Scientist: The target is a DUF2283 domain-containing protein from Geminocystaceae.

Target sequence: MKIRYDNEIDAIYFDLKDIPSYDSDEIKDGVIVDYDKEDNIVGIEVLDFKNKVLLGLTIDDLPFPEQDKLTASQYFNFPVTA

Starting binder: NSAVVSEALYEKLMALFEKYKSAPEEDYKAFLKELREEQKAALRAGEEFDYWEVRILWIKRMLAEKEKLAAQ

This is the structural model for those sequences.
Amino acid sequence: MKIRYDNEIDAIYFDLKDIPSYDSDEIKDGVIVDYDKEDNIVGIEVLDFKNKVLLGLTIDDLPFPEQDKLTASQYFNFPVTA
Amino acid sequence: NSAVVSEALYEKLMALFEKYKSAPEEDYKAFLKELREEQKAALRAGEEFDYWEVRILWIKRMLAEKEKLAAQ
């Protein structure tokens, strides 16, 4: 799993498979899921990510494959201060 | 590694940005759909671009436009 984060707009990308995506769907406001040709989830984008986590977003609110949940969950625990 | 794109692809991407500049939250899904078609066309021409980077650049452009309008 690779993480891309843009601090200017608080956008995160969870690159789950390091393979090309071929389709995208915004499943809820500011949450975009990328799929391969076989409809497997290969990436998840979250806009306003840290803000959404502060407002109650959890790993279980997002369609992470089971095998990716443990690794991804560490990014939902932010320090309160820098 | 798709940091460099042709002038033709760059102009297509800029035209797409211009098309969707005025209501970006409502238009993000439509923008993604058209960007995906540009990705497919680029791949047929043997060219790639960083799909997520373009999505982020569009959002930054949209936010800059909103700040500009709010400052009027």

Colleague: Every structure and change in binding described here comes from prediction rather than measurement.

Scientist: What does the replacement R61Y do to the binder?

Colleague: Predicted affinity stays about the same, so the start remains the working design. Neither arginine nor tyrosine makes steady contact with the target from this spot on helix 3.

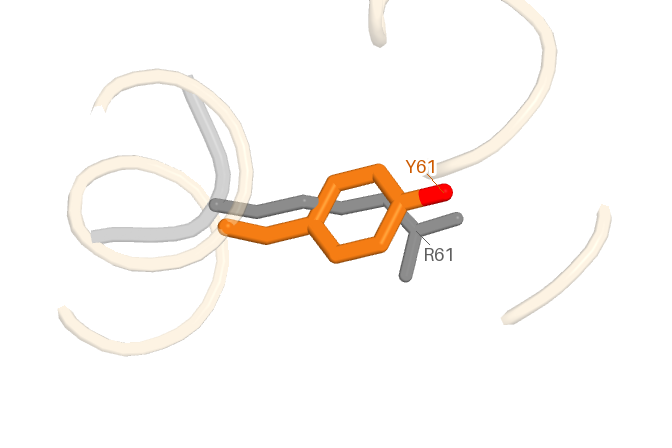
R61Y, with the old side chain gray and the new one orange; target residues, blue in close-ups, are too distant to appear. Throughout, dashed lines are the polar contacts of just the one model drawn; the discussion ignores those that don't recur across predictions.

Scientist: What about L32E/I56T?

Colleague: Predicted affinity decreases sharply. Binder L32 in helix 2 rests against target I32, and binder I56 in helix 3 against target D6 and I9. The variant cannot be placed reliably, so its contacts are unknown. Making both hydrophobic side chains polar probably spoils the packing, but their effects cannot be separated.

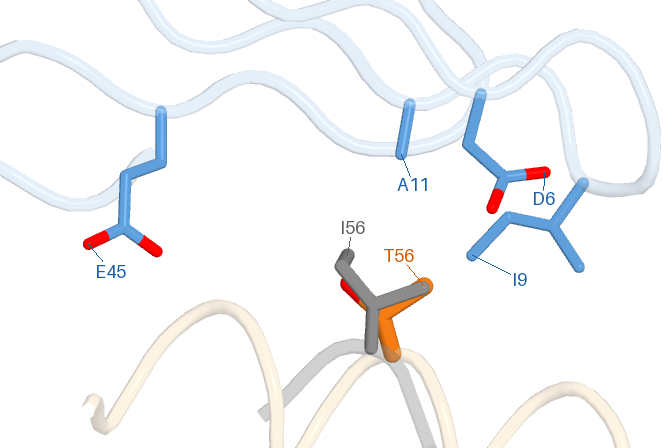
I56T with target D6, I9, A11 and E45.

Scientist: And D27E?

Colleague: Predicted affinity is essentially unchanged, and D27 stays. This binder loop position has no lasting target contact with either acid, so the extra length seems to offer nothing.

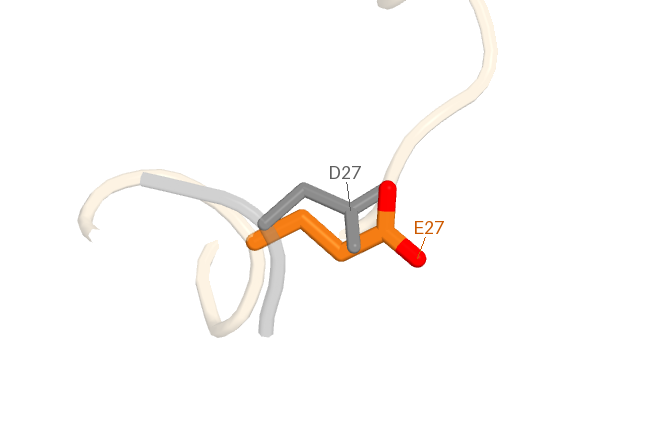
D27E, with no target residue near enough to draw.

Scientist: How does K40L fare?

Colleague: Predicted affinity holds level, and the replacement is not kept. Binder K40 in helix 2 only grazes target Y22, and leucine finds no steady partner. There appears to be little to lose here in this design.

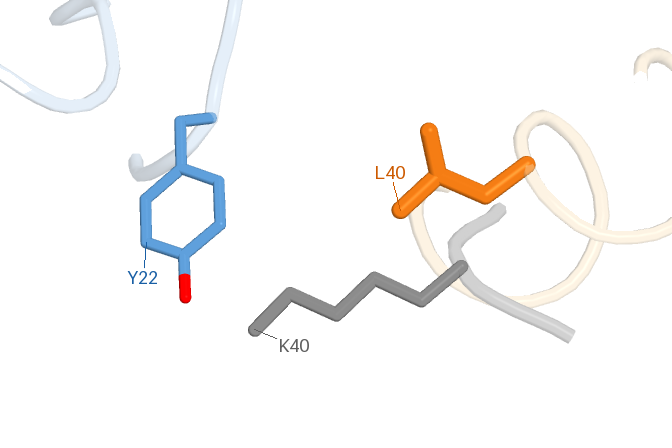
K40L beside target Y22.

Scientist: What happens with K60E?

Colleague: Predicted affinity decreases. Binder K60 in helix 3 forms salt bridges with target D6 and E8 and lies against E8 and I9. The variant has no dependable bound structure, but a likely explanation is that glutamate turns attraction to this acidic patch into repulsion.

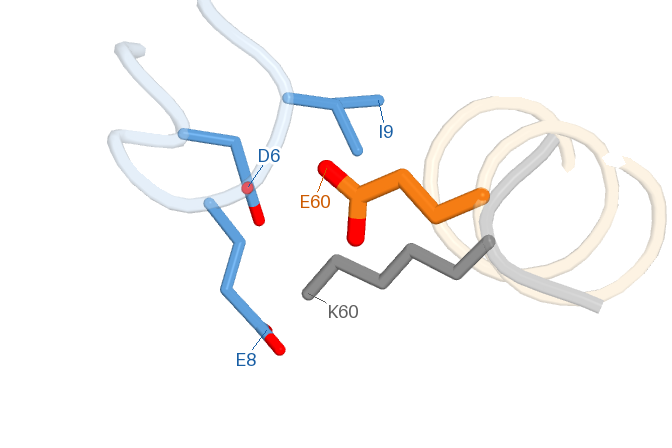
K60E laid onto the earlier design's pose, with target D6, E8 and I9.

Scientist: What comes of R36I/Y51V?

Colleague: Predicted affinity increases greatly, and this becomes the working design. Binder R36 in helix 2 hydrogen-bonds to target S21 and S24 and lies along S21, Y22 and D23, whereas isoleucine packs against target S24 and I32. In helix 3, binder Y51 only brushes target S24, while valine settles against S21.

Binder K29 and K33 also gain salt bridges to target D29 and E26, respectively. The smaller hydrophobic side chains may let the helices seat better, though this step cannot divide the credit.

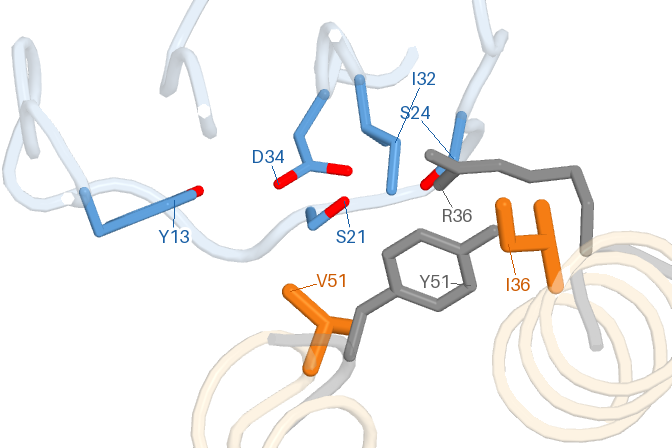
R36I/Y51V, with the old binder laid onto the new pose, near target Y13, S21, S24, I32 and D34.

Scientist: What does I56V do?

Colleague: It increases predicted affinity and is carried forward. Valine in helix 3 touches target D6 and I9 just as isoleucine does, while binder K60 loses its packing against target I9. Trimming a carbon while staying hydrophobic might ease the fit, but the contacts do not explain the gain.

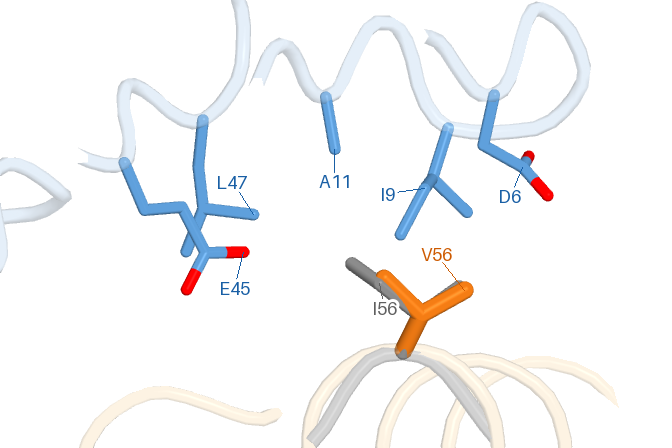
I56V among target D6, I9, A11, E45 and L47.

Scientist: And I36R?

Colleague: Predicted affinity decreases, so I36 stays. Arginine keeps the contact with target I32 and adds a salt bridge to target E26. However, binder K33 loses its own bridge to E26, and binder L32 and K40 lose packing. Arginine may compete with its neighbours on helix 2. This reversal shows that isoleucine contributes in its own right in the working design.

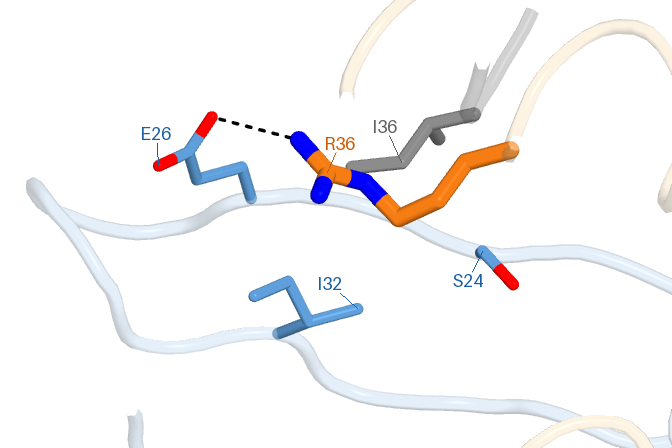
I36R with target S24, E26 and I32.

Scientist: How does D50E turn out?

Colleague: There is a decrease in predicted affinity. Binder D50, in the loop before helix 3, forms a salt bridge with target R4, which glutamate hardly touches. Nearby, binder W52 loses its packing on target A11 and its hydrogen bond to target E45. The charge is the same, so side-chain length probably matters.

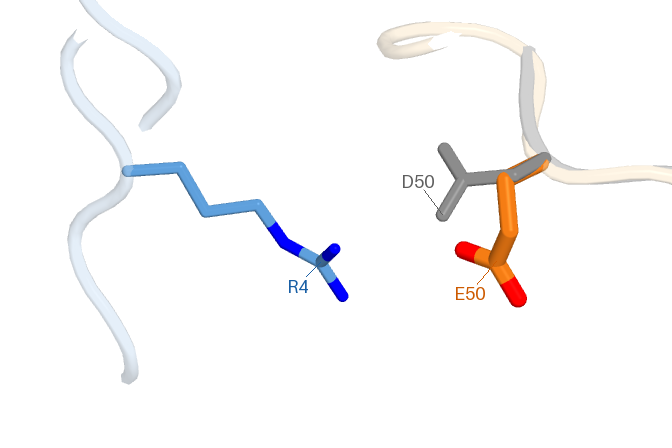
D50E beside target R4.

Scientist: What is the result of W52F?

Colleague: Predicted affinity increases, and F52 joins the working design. From helix 3, tryptophan covers target R4, Y5, D6, A11, Y13 and E45, with a hydrogen bond to E45. Phenylalanine gives up that bond and the Y5 and D6 contacts, keeps the other packing and reaches target I12. Binder I36 also gains contact with target E26. The smaller ring may fit these strands well enough to outweigh the lost bond.

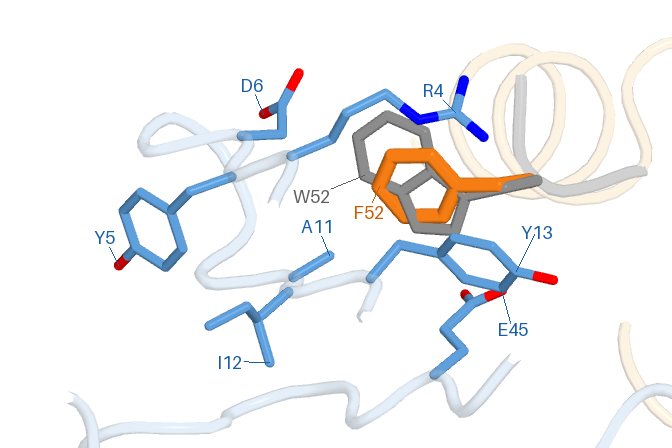
W52F against target R4, Y5, D6, A11, I12, Y13 and E45.

Scientist: What about D50Y?

Colleague: Predicted affinity decreases steeply. The binder loop loses its salt bridge to target R4, and tyrosine makes no stable contact in return. Together with D50E, this suggests that the position needs both a negative charge and a short side chain.

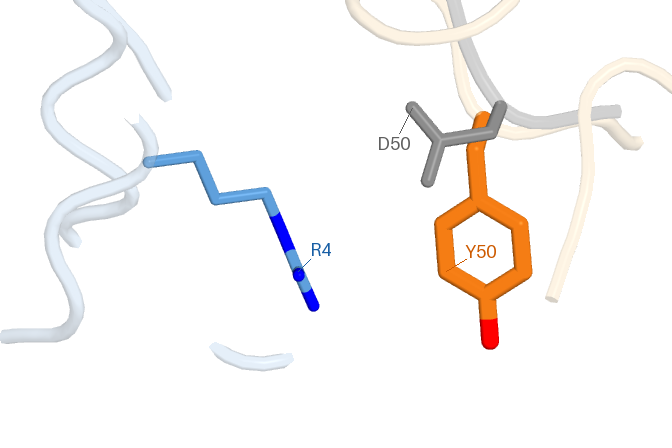
D50Y near target R4.

Scientist: Where does K33Y lead?

Colleague: To a decrease in predicted affinity. Binder K33 in helix 2 now forms salt bridges with both target E26 and D29. Tyrosine lies against E26 and hydrogen-bonds to it and to the backbone of target G30. Those neutral contacts apparently do not make up for a positive charge beside two acids.

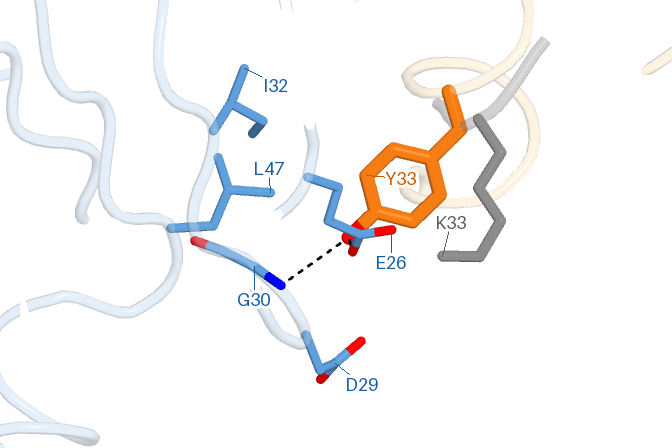
K33Y with target E26, D29, G30, I32 and L47.

Scientist: And F52D?

Colleague: Predicted affinity decreases. Aspartate still touches target R4 and Y13 and even forms a salt bridge with R4. But it gives up the ring's packing on target A11, I12 and E45, and puts a negative charge near E45. Lost coverage and repulsion plausibly outweigh the new bridge.

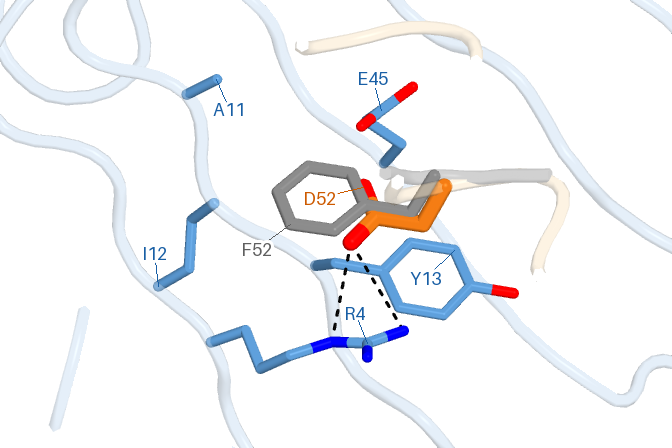
F52D among target R4, A11, I12, Y13 and E45.

Scientist: How does the Y28F/R44E step go?

Colleague: It brings a large decrease in predicted affinity. Binder Y28, in a loop, rests on target L47, a contact that phenylalanine does not hold. Binder R44 in helix 2 pairs with target D23, so glutamate replaces a salt bridge with neighbouring like charges. Binder K33 also loses both its bridges. Either replacement, or both, could be responsible.

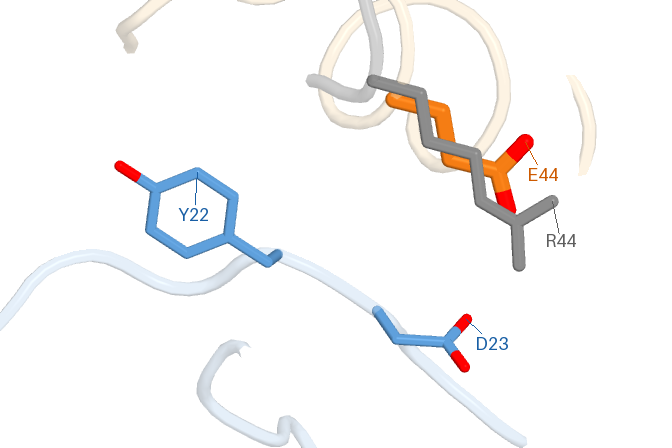
R44E beside target Y22 and D23.

Scientist: What happens with V51Y/F52W?

Colleague: Predicted affinity decreases greatly. Binder V51 touches target S21, and tyrosine adds target Y13 and D34. Tryptophan regains its hydrogen bond to target E45 but lacks phenylalanine's contacts with A11 and I12. Meanwhile, binder K33 loses both bridges, and binder I36 leaves target E26. Two bulky rings on helix 3 may gain local contacts at the expense of helix 2.

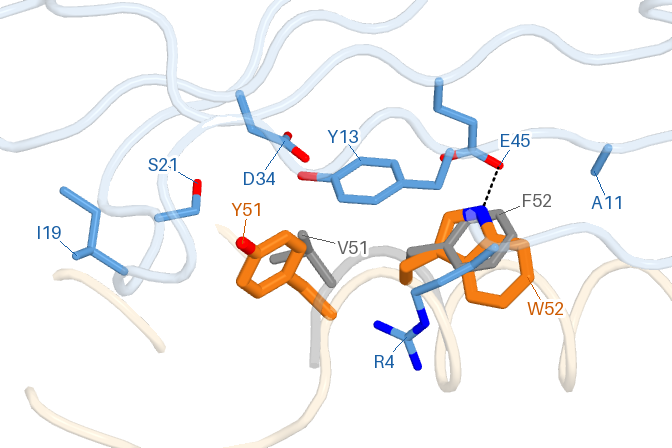
V51Y/F52W with target R4, A11, Y13, I19, S21, D34 and E45.

Scientist: And R55A/L63A?

Colleague: Predicted affinity decreases by a wide margin. Both sit in binder helix 3. R55 lies against target I32 and forms salt bridges with target D34 and E45, whereas alanine merely skims E45. Binder L63 only grazes target I9, and alanine there has no steady contact. Losing the arginine is the likelier cause, although no step isolates it.

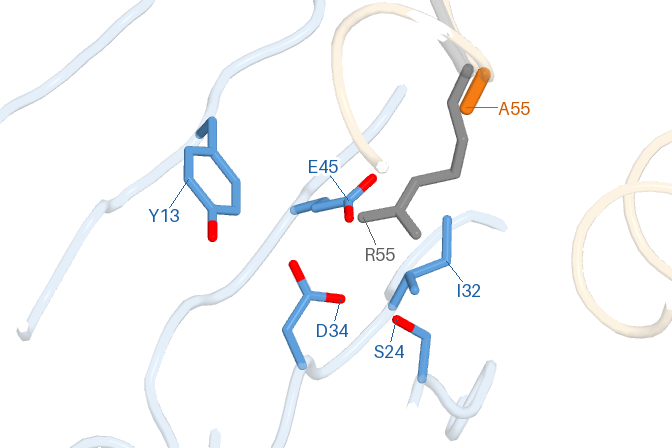
R55A with target Y13, S24, I32, D34 and E45.

Scientist: What does E53M do?

Colleague: It leaves predicted affinity about where it is, and E53 stays. This helix 3 glutamate forms a salt bridge with target R4, which methionine scarcely touches. That bridge seems dispensable, unlike the one from binder D50 to the same arginine.

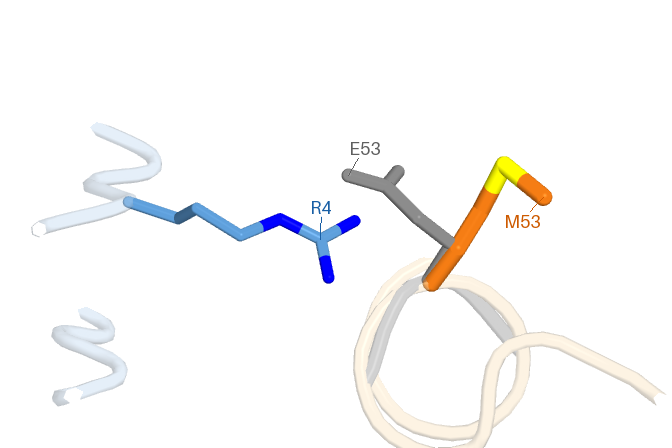
E53M beside target R4.

Scientist: How about F52I?

Colleague: Predicted affinity decreases sharply. Isoleucine keeps contact with target R4 and Y13 but loses A11, I12 and E45, and binder L43 and V51 both come away from target S21. Being hydrophobic is apparently not enough, as a flat ring probably covers these strands in a way that a branched chain cannot.

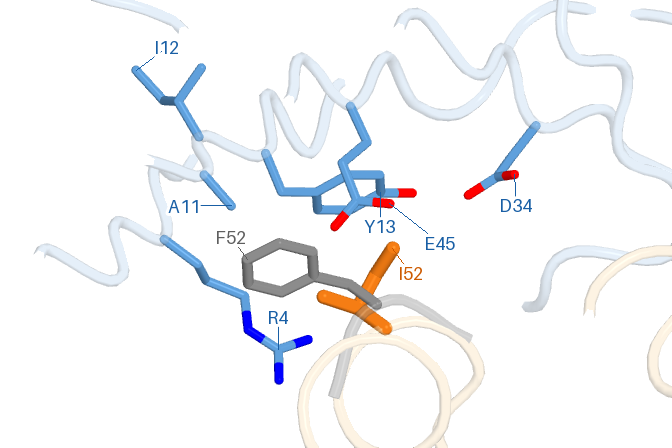
F52I among target R4, A11, I12, Y13, D34 and E45.

Scientist: And K33H?

Colleague: Predicted affinity decreases. Lysine's bridges to target E26 and D29 disappear, and histidine finds no lasting partner. It is shorter and mostly uncharged, which, alongside the tyrosine result, suggests a need for a long, positive side chain.

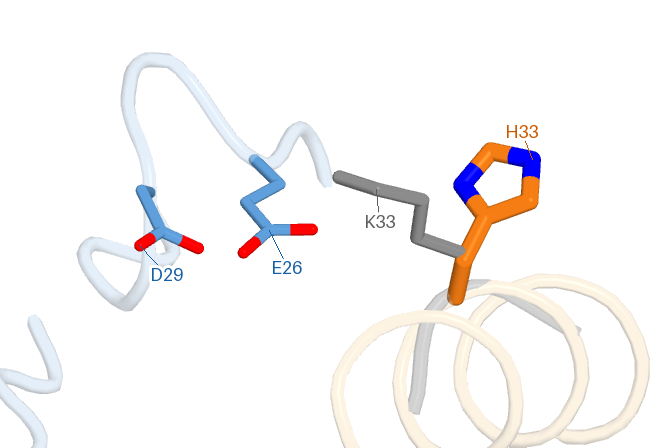
K33H near target E26 and D29.

Scientist: Which design is best overall?

Colleague: The one carrying R36I/Y51V/W52F/I56V. Its predicted affinity is far higher than the start's, and its interface is modelled with confidence.

Final sequence: NSAVVSEALYEKLMALFEKYKSAPEEDYKAFLKELIEEQKAALRAGEEFDVFEVRVLWIKRMLAEKEKLAAQ

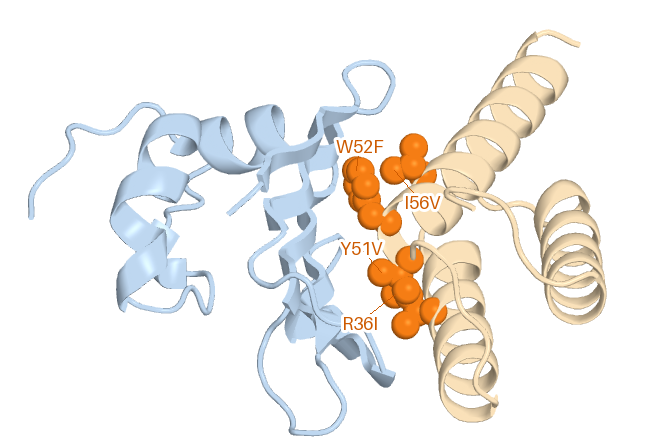
The whole final complex, with the target pale blue, the binder pale orange and the side chains of R36I/Y51V/W52F/I56V as orange spheres.

Scientist: What does this target want from a binder?

Colleague: The predictions favor hydrophobic side chains of closely matched size. At binder position 52, phenylalanine suits the target strands around A11, I12 and Y13 better than tryptophan, isoleucine or aspartate. Isoleucine is favored at 36, against target I32, and valine at 56, against target D6 and I9. Binder V51 on target S21 belongs to this arrangement, though its own contribution is never isolated.

They also favor complementary charges: binder K33 facing target E26 and D29, binder K60 facing target D6 and E8, and the short binder D50 facing target R4. Binder R55 by target D34 and E45, and binder R44 by target D23, look worth keeping too, on the evidence of paired replacements.

The changes to avoid, by these predictions, are placing acids beside the target's acidic patches, making binder positions 32 and 56 polar together, and pairing bulky rings at 51 and 52. A new hydrogen bond or salt bridge can still accompany lower predicted affinity when neighbouring contacts are lost.